# Recognition of FliJ by a helical minibinder

The target is FliJ from Salinibacter, a protein of the flagellar export apparatus. The binding site consists mainly of two helical stretches, distant in sequence, together with a short piece of loop. The binder is a 93-residue miniprotein.

Target sequence: MPGKKFRFSLQKVLELRQHETEKARQALADAERALEQKEDALEQAEGHLAECRRRVDEARRQDPARIQQADAFRQEARQTVEETRNAVEACRERVEQARAELRERRRAEEALEELRSQERDQHDREQKKASEAFFDEQATLRHDRTDEALSLL

Starting binder sequence: GIEEDFNRYARSVRATTDALAPLARSAEAKQLVDILRVLVEAFGENFQLIKNEDTDGDGGEADKLRRLQDLFASFIRRSTRNLAKLRAAIAAQ

In silico complex, binder last:
Amino acid sequence: MPGKKFRFSLQKVLELRQHETEKARQALADAERALEQKEDALEQAEGHLAECRRRVDEARRQDPARIQQADAFRQEARQTVEETRNAVEACRERVEQARAELRERRRAEEALEELRSQERDQHDREQKKASEAFFDEQATLRHDRTDEALSLL
Amino acid sequence: GIEEDFNRYARSVRATTDALAPLARSAEAKQLVDILRVLVEAFGENFQLIKNEDTDGDGGEADKLRRLQDLFASFIRRSTRNLAKLRAAIAAQ
Repeated sequence: MPGKKFRFSLQKVLELRQHETEKARQALADAERALEQKEDALEQAEGHLAECRRRVDEARRQDPARIQQADAFRQEARQTVEETRNAVEACRERVEQARAELRERRRAEEALEELRSQERDQHDREQKKASEAFFDEQATLRHDRTDEALSLL
Repeated sequence: GIEEDFNRYARSVRATTDALAPLARSAEAKQLVDILRVLVEAFGENFQLIKNEDTDGDGGEADKLRRLQDLFASFIRRSTRNLAKLRAAIAAQ
């Protein structure tokens, strides 16, 4: 009978792979947000270091008794910048790992989507053949009725 | 039974795909290797999902067996077609 509905035999597996892809997308978005936060922290740490450098220069010109304290603050600010740069790089690596995972999940999903396309095309061909056979049978029956009527003349 | 036959066939398709994979240099041939590997995994997973479904009575078990048989037949058709495509793609290189 024409009109049989297409059902993908691996639909549940495709849905599981789609879920895995969505989880990988979320993980990438989270990693990107974490990187952005660390880049902002680095910008703040670099600004603080620049201020600490200005205060060392000011102490050299105006208040020599404060040079040691100002330099100690500068060294602490440099350490913070270095630690934050390392954290930014660690976050960049996590983003690349999340991108690689998303690519792998998407590739598995795309293979299943190709299999679904193959199965849908086969289904459509079988439905077309069934429809043509059905209509050919109806046309044959109508033709036989016409021939039968003409033979009675 | 049907599970042992299915798993034996799946192992054969995987072994054949792995044997052909080093010969796949074109993008098309590499894609077909990927499709075959995903196909083996997906059919195996779907087999387990159907096998592990809760059923009620004799009608449910008979339906489960028919569905596993249909799945296995589909697996054979899909694997045969895609292996043929892979061999042709390798030959065209």

All structures and binding outcomes here are computed predictions, with no experimental measurements behind them.

The site offers a nonpolar patch, formed by target L10, V13, A111, L112 and L115, amid charged and polar residues. Binder helix 2 covers it with I35, V38, L39, A42 and F43, while binder N46 hydrogen-bonds to the backbone of target S9. Binder D34, E45, E53 and R78 initially form salt bridges with target R107, R17, K12 and E119, respectively. Each trial modifies the best design so far, called the template, and is judged against it.

## 1. K85M

Benchmarked against the template, the K85M variant ranks higher for predicted binding. Position 85 lies on binder helix 3, where lysine and methionine alike only graze target Q118, so the contacts do not explain the gain. K85M is carried forward.

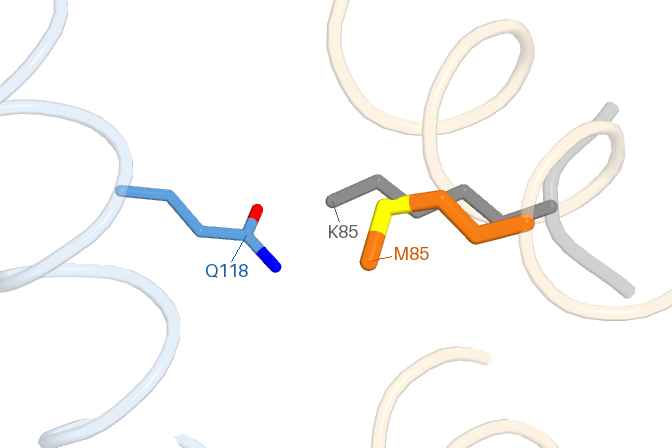
Binder K85M is shown beside target Q118, with the old side chain gray, the new one orange and the target blue. Dashes in these pictures mark polar contacts in a single prediction; some don't hold up in repeat predictions, and the text doesn't count them.

## 2. I35R/L49Q

Introducing I35R/L49Q sharply decreases predicted affinity. On the template's helix 2, I35 rests against target A111, E114 and L115, while L49 brushes target K12, V13 and L16. The variant cannot be placed reliably on the target. Putting a charge into the largely nonpolar seat of I35 is a plausible cause, but the two substitutions are not separated. Neither is kept.

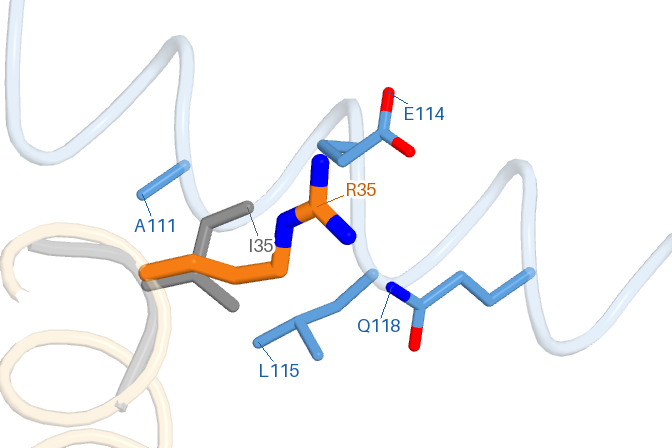
Binder I35R, overlaid on the template's pose, is shown with target A111, E114, L115 and Q118.

## 3. L49M

Against the template, the L49M variant roughly ties on modelled affinity. Methionine reproduces the light contacts that leucine makes from helix 2 to target K12, V13 and L16. The two are nonpolar and similar in volume, which probably makes them interchangeable in so loose a fit. The template retains L49.

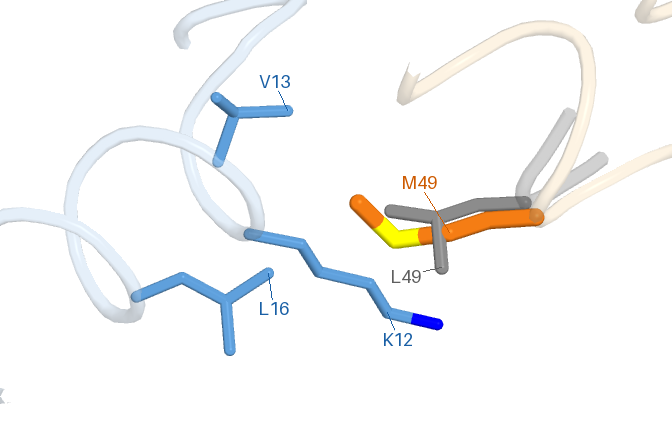
Binder L49M is shown with target K12, V13 and L16.

## 4. L49A

With L49A, the binder's predicted hold on the target loosens. Alanine makes no lasting contact where leucine reaches target K12, V13 and L16, and binder N46, one helical turn away, stops packing against V13. Even a lightly engaged side chain may therefore help to seat its neighbors. The substitution is dropped.

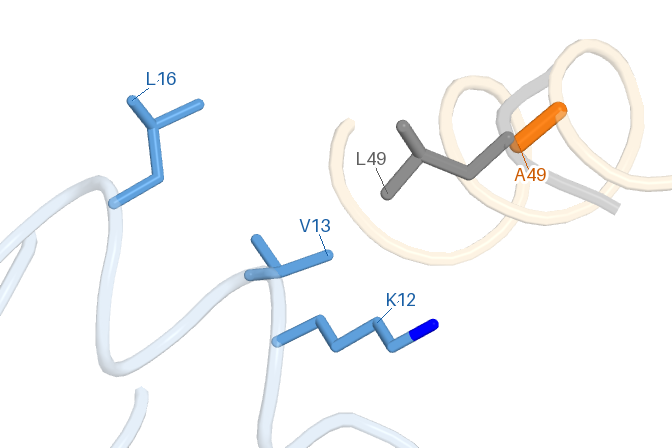
Binder L49A is shown with target K12, V13 and L16.

## 5. L39I/A42L

If L39I/A42L is made, binding is expected to be severely compromised. In the middle of the template's helix 2, L39 lies against target L115, and A42 sits just within reach of target L10, V13 and L112. No dependable bound arrangement emerges for the variant. Leucine may crowd the space around position 42, or the branching of isoleucine may disturb position 39; this trial cannot distinguish them. The template stands.

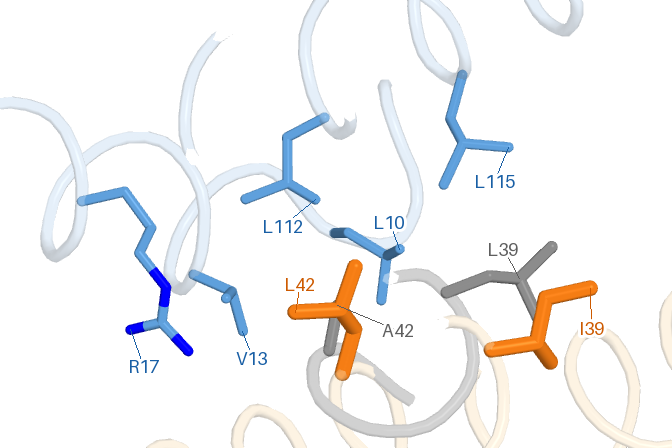
Binder L39I/A42L is shown with target L10, V13, R17, L112 and L115.

## 6. R81L

In the case of R81L, predicted binding improves greatly. R81 on binder helix 3 holds a positive charge near target R125, whereas leucine is neutral and lightly meets target Q118. Elsewhere, binder S74 gains a hydrogen bond to target S9, and binder R78 ceases to pack against target E119. Because the leucine contact is so slight, relief of charge repulsion is the likeliest explanation. R81L joins K85M in the template.

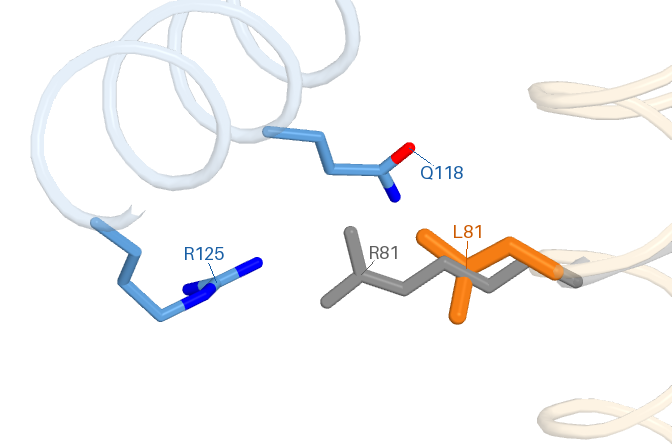
Binder R81L is shown with target Q118 and R125.

## 7. I35W/L49Q

Compared with the template, the I35W/L49Q variant ranks far lower for computed binding. Before substitution, binder I35 fits against target A111, E114 and L115, and binder L49 against target K12; afterward, the binder's placement is uncertain. Tryptophan may be too bulky for the isoleucine's seat. However, L49Q is present both here and in trial 2, and could contribute to both losses. The pair is set aside.

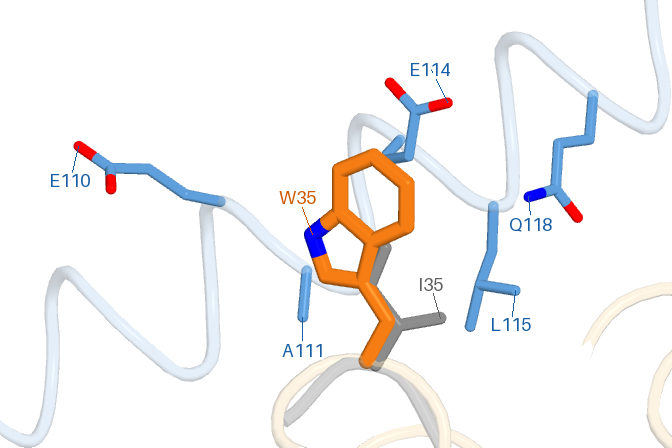
Binder I35W, overlaid on the template's pose, is shown with target E110, A111, E114, L115 and Q118.

## 8. A42I

Introducing A42I greatly decreases the binder's modelled affinity. The template's alanine nestles against target L10, but the variant yields no trustworthy complex. This single substitution isolates position 42, and suggests that helix 2 approaches the target too closely here to admit a large, branched side chain. Added nonpolar surface helps only where there is room for it. A42 stays.

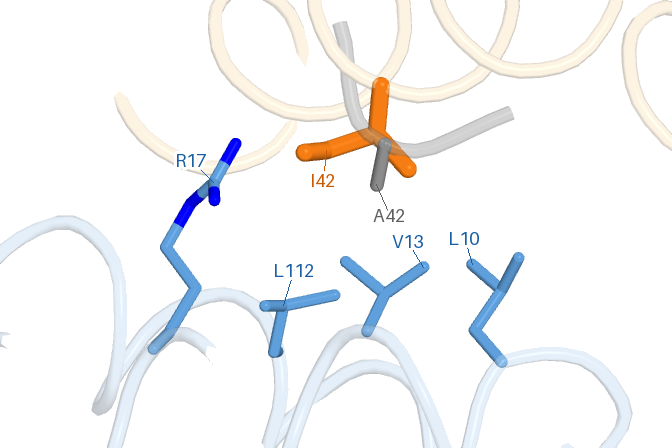
Binder A42I is shown with target L10, V13, R17 and L112.

## 9. M85R

Against the template, M85R comes out about even on predicted affinity. Methionine on helix 3 only skims target Q118, while arginine forms a salt bridge with target E114, and binder L81 settles more closely against Q118. These additions bring no clear benefit, perhaps because an exposed ion pair scarcely repays the cost of shedding water and ordering a long side chain. The template keeps M85.

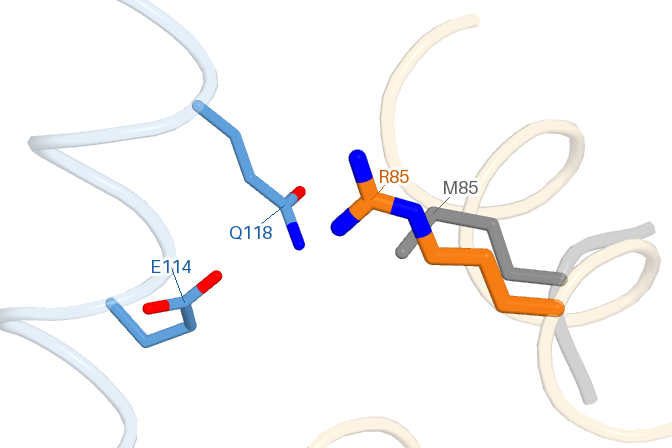
Binder M85R is shown with target E114 and Q118.

## 10. N82V

With N82V, the computed hold on the target loosens markedly. N82 on binder helix 3 hydrogen-bonds to target Q118. The valine side chain cannot do so and makes only a glancing contact with target L115; the bond from binder S74 to target S9 also disappears. The pairing of the two amides appears to be an important anchor that a weak nonpolar contact cannot replace. N82 is retained.

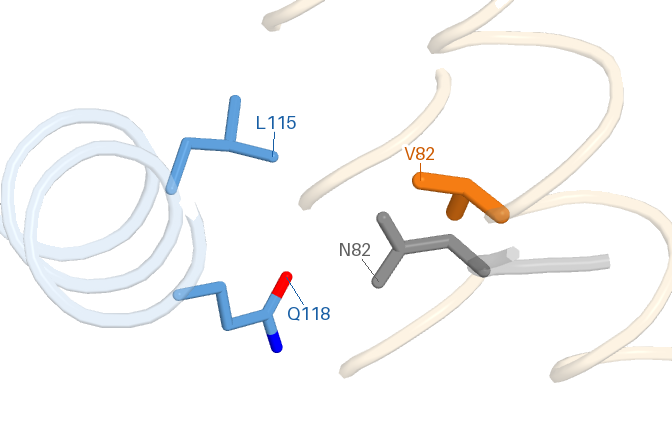
Binder N82V is shown with target L115 and Q118.

## 11. L39I

If L39I is made alone, binding is expected to be essentially untouched. Isoleucine preserves the contact from helix 2 to target L115. Binder I35 loses its packing against target A111 and E114, while binder L81 gains packing against target Q118. Although the template has changed since trial 5, this tolerance points to A42L as the main liability there, in agreement with A42I. L39 remains in place.

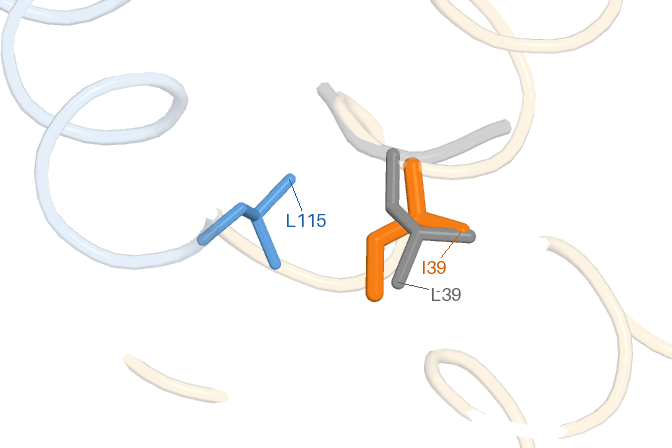
Binder L39I is shown with target L115.

## 12. I35P/F43V

As for I35P/F43V, predicted binding suffers badly. The template sets I35 against target A111, E114 and L115, and F43 against target L10, whereas the variant has no well-defined binding mode. Proline lacks a backbone amide hydrogen and may distort helix 2. Valine also changes the size and shape of position 43, so the loss cannot be assigned to either substitution. Both are discarded.

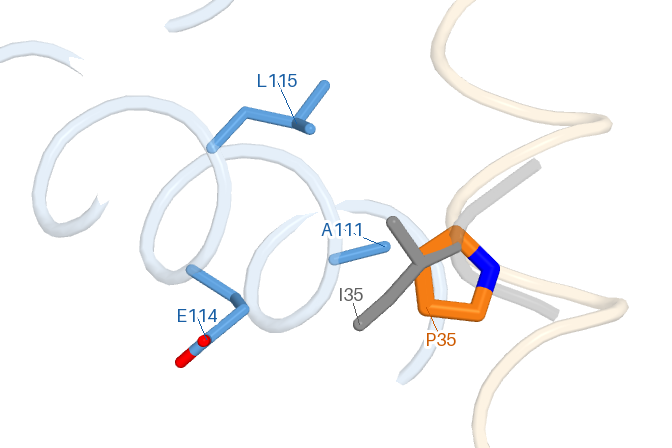
Binder I35P is shown with target A111, E114 and L115.

## 13. F43A/R78L

Benchmarked against the template, the F43A/R78L variant ranks higher for modelled binding. On helix 2, alanine keeps only a trace of the phenylalanine's contact with target L10. On helix 3, leucine exchanges the arginine's hydrogen bond to target Q122 for packing against target L115 and E119.

The surroundings adjust as well. Binder A42 shifts its packing from target L10 to V13, binder S74 switches its hydrogen bond from target S9 to E119, and binder L81 closes on target Q118. Wider nonpolar coverage of L115 and a small reseating of the helices could both contribute, but neither substitution is tested alone. They enter the template together.

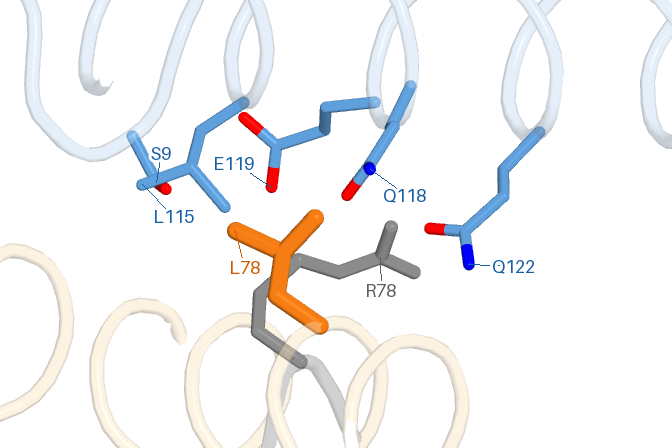
Binder R78L is shown with target S9, L115, Q118, E119 and Q122.

## 14. M85K

Introducing M85K leaves predicted affinity about unchanged. The restored lysine on helix 3 lightly touches target E114 as well as Q118, which methionine also brushes. The advantage of methionine in trial 1 thus seems to depend on context, possibly because binder R78 and R81 then place other positive charges nearby. M85 stays in the template.

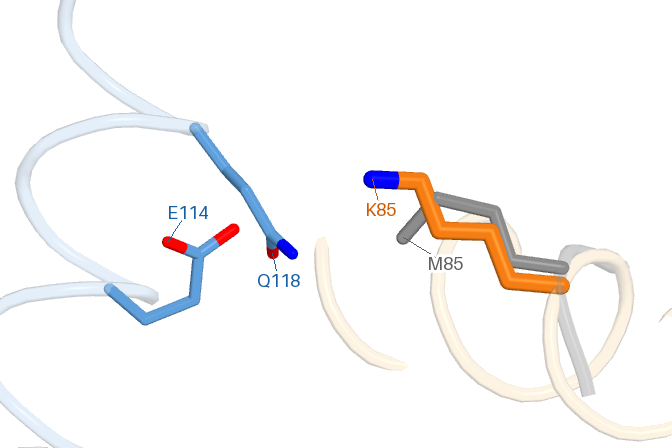
Binder M85K is shown with target E114 and Q118.

## 15. L49M

Against the present template, L49M effectively ties on computed affinity. Leucine lies along target K12, and methionine extends this packing to target L16, but binder N46 loses its hydrogen bond to the backbone of target S9. The gain and loss may offset each other. As in trial 3, the substitution is not adopted.

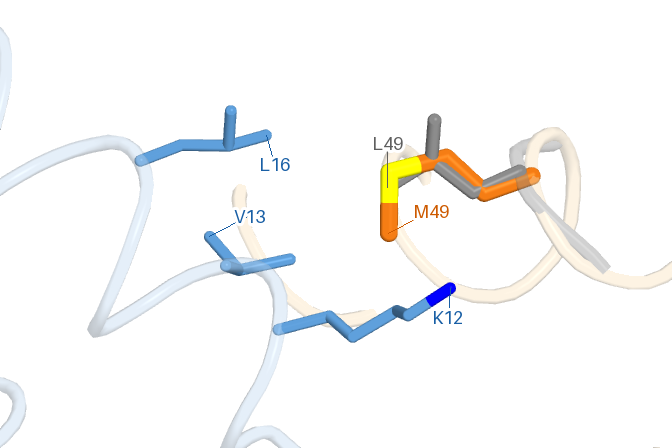
Binder L49M is shown with target K12, V13 and L16.

## 16. L81S

With L81S, the binder's predicted hold is much the same. Serine on helix 3 has no persistent target contact in place of leucine's packing against Q118, and binder S74 loses its hydrogen bond to target E119. Tolerance of this small polar residue supports the inference that trial 6 owes more to removing arginine than to adding leucine. The template keeps L81.

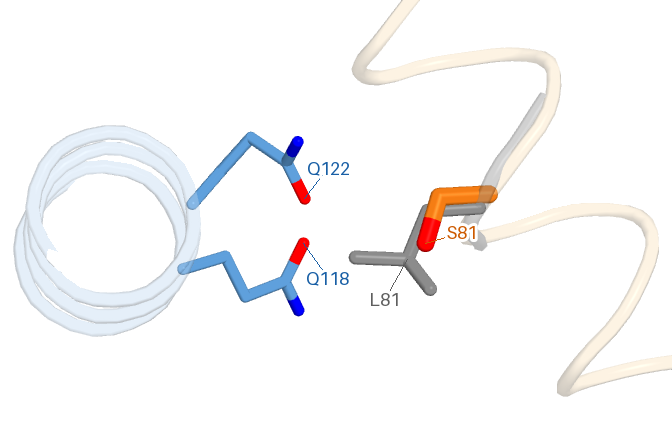
Binder L81S is shown with target Q118 and Q122.

## 17. E53Q

If E53Q is made, binding is expected to be largely unaffected. E53 lies in a binder loop and, despite its salt bridge in the starting design, only grazes target K12 in this template. Glutamine makes no stable contact, suggesting that this peripheral charge contributes little. E53 is retained.

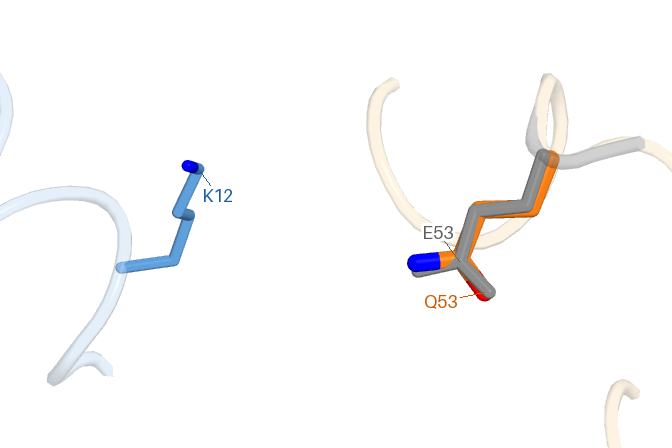
Binder E53Q is shown with target K12.

## What FliJ asks of a binder

The best design in the series is that of trial 13, carrying F43A/R78L/R81L/K85M. It ranks far above the start for predicted binding, and its interface is modelled with confidence.

Final binder sequence: GIEEDFNRYARSVRATTDALAPLARSAEAKQLVDILRVLVEAAGENFQLIKNEDTDGDGGEADKLRRLQDLFASFIRLSTLNLAMLRAAIAAQ

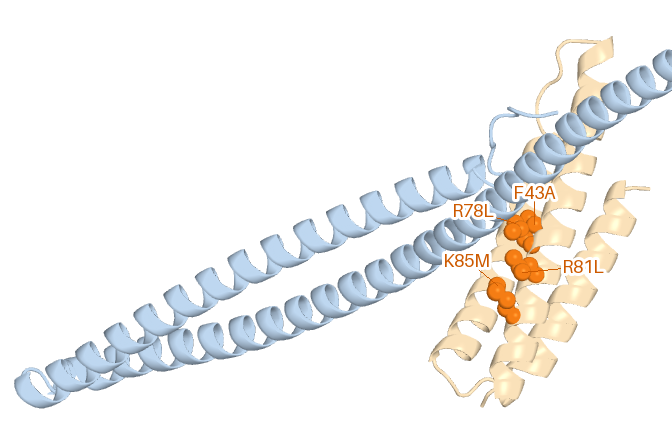
The final complex is shown with the target pale blue, the binder pale orange and the side chains that differ from the start as orange spheres.

The predictions favor a closely fitted nonpolar face on binder helix 2, with medium-sized aliphatic side chains at 35, 38 and 39 covering target A111, L112 and L115. Position 42 is best kept small, and position 49 is better served by leucine or methionine than by alanine. Position 43 needs no aromatic ring, at least alongside L78. Binder E45 and N46 supply polar links to target R17 and S9, although neither is varied.

On binder helix 3, the predictions favor asparagine at 82 to pair with target Q118, an uncharged residue at 81 near target R125, and leucine at 78 in combination with A43. Binder positions 85 and 53 appear permissive in the later templates. The clearest things to avoid are bulk at 42, positive charge at 81 and loss of the hydrogen-bonding amide at 82. Arginine, tryptophan and proline at 35 are also suspect, though each is seen only with a second substitution.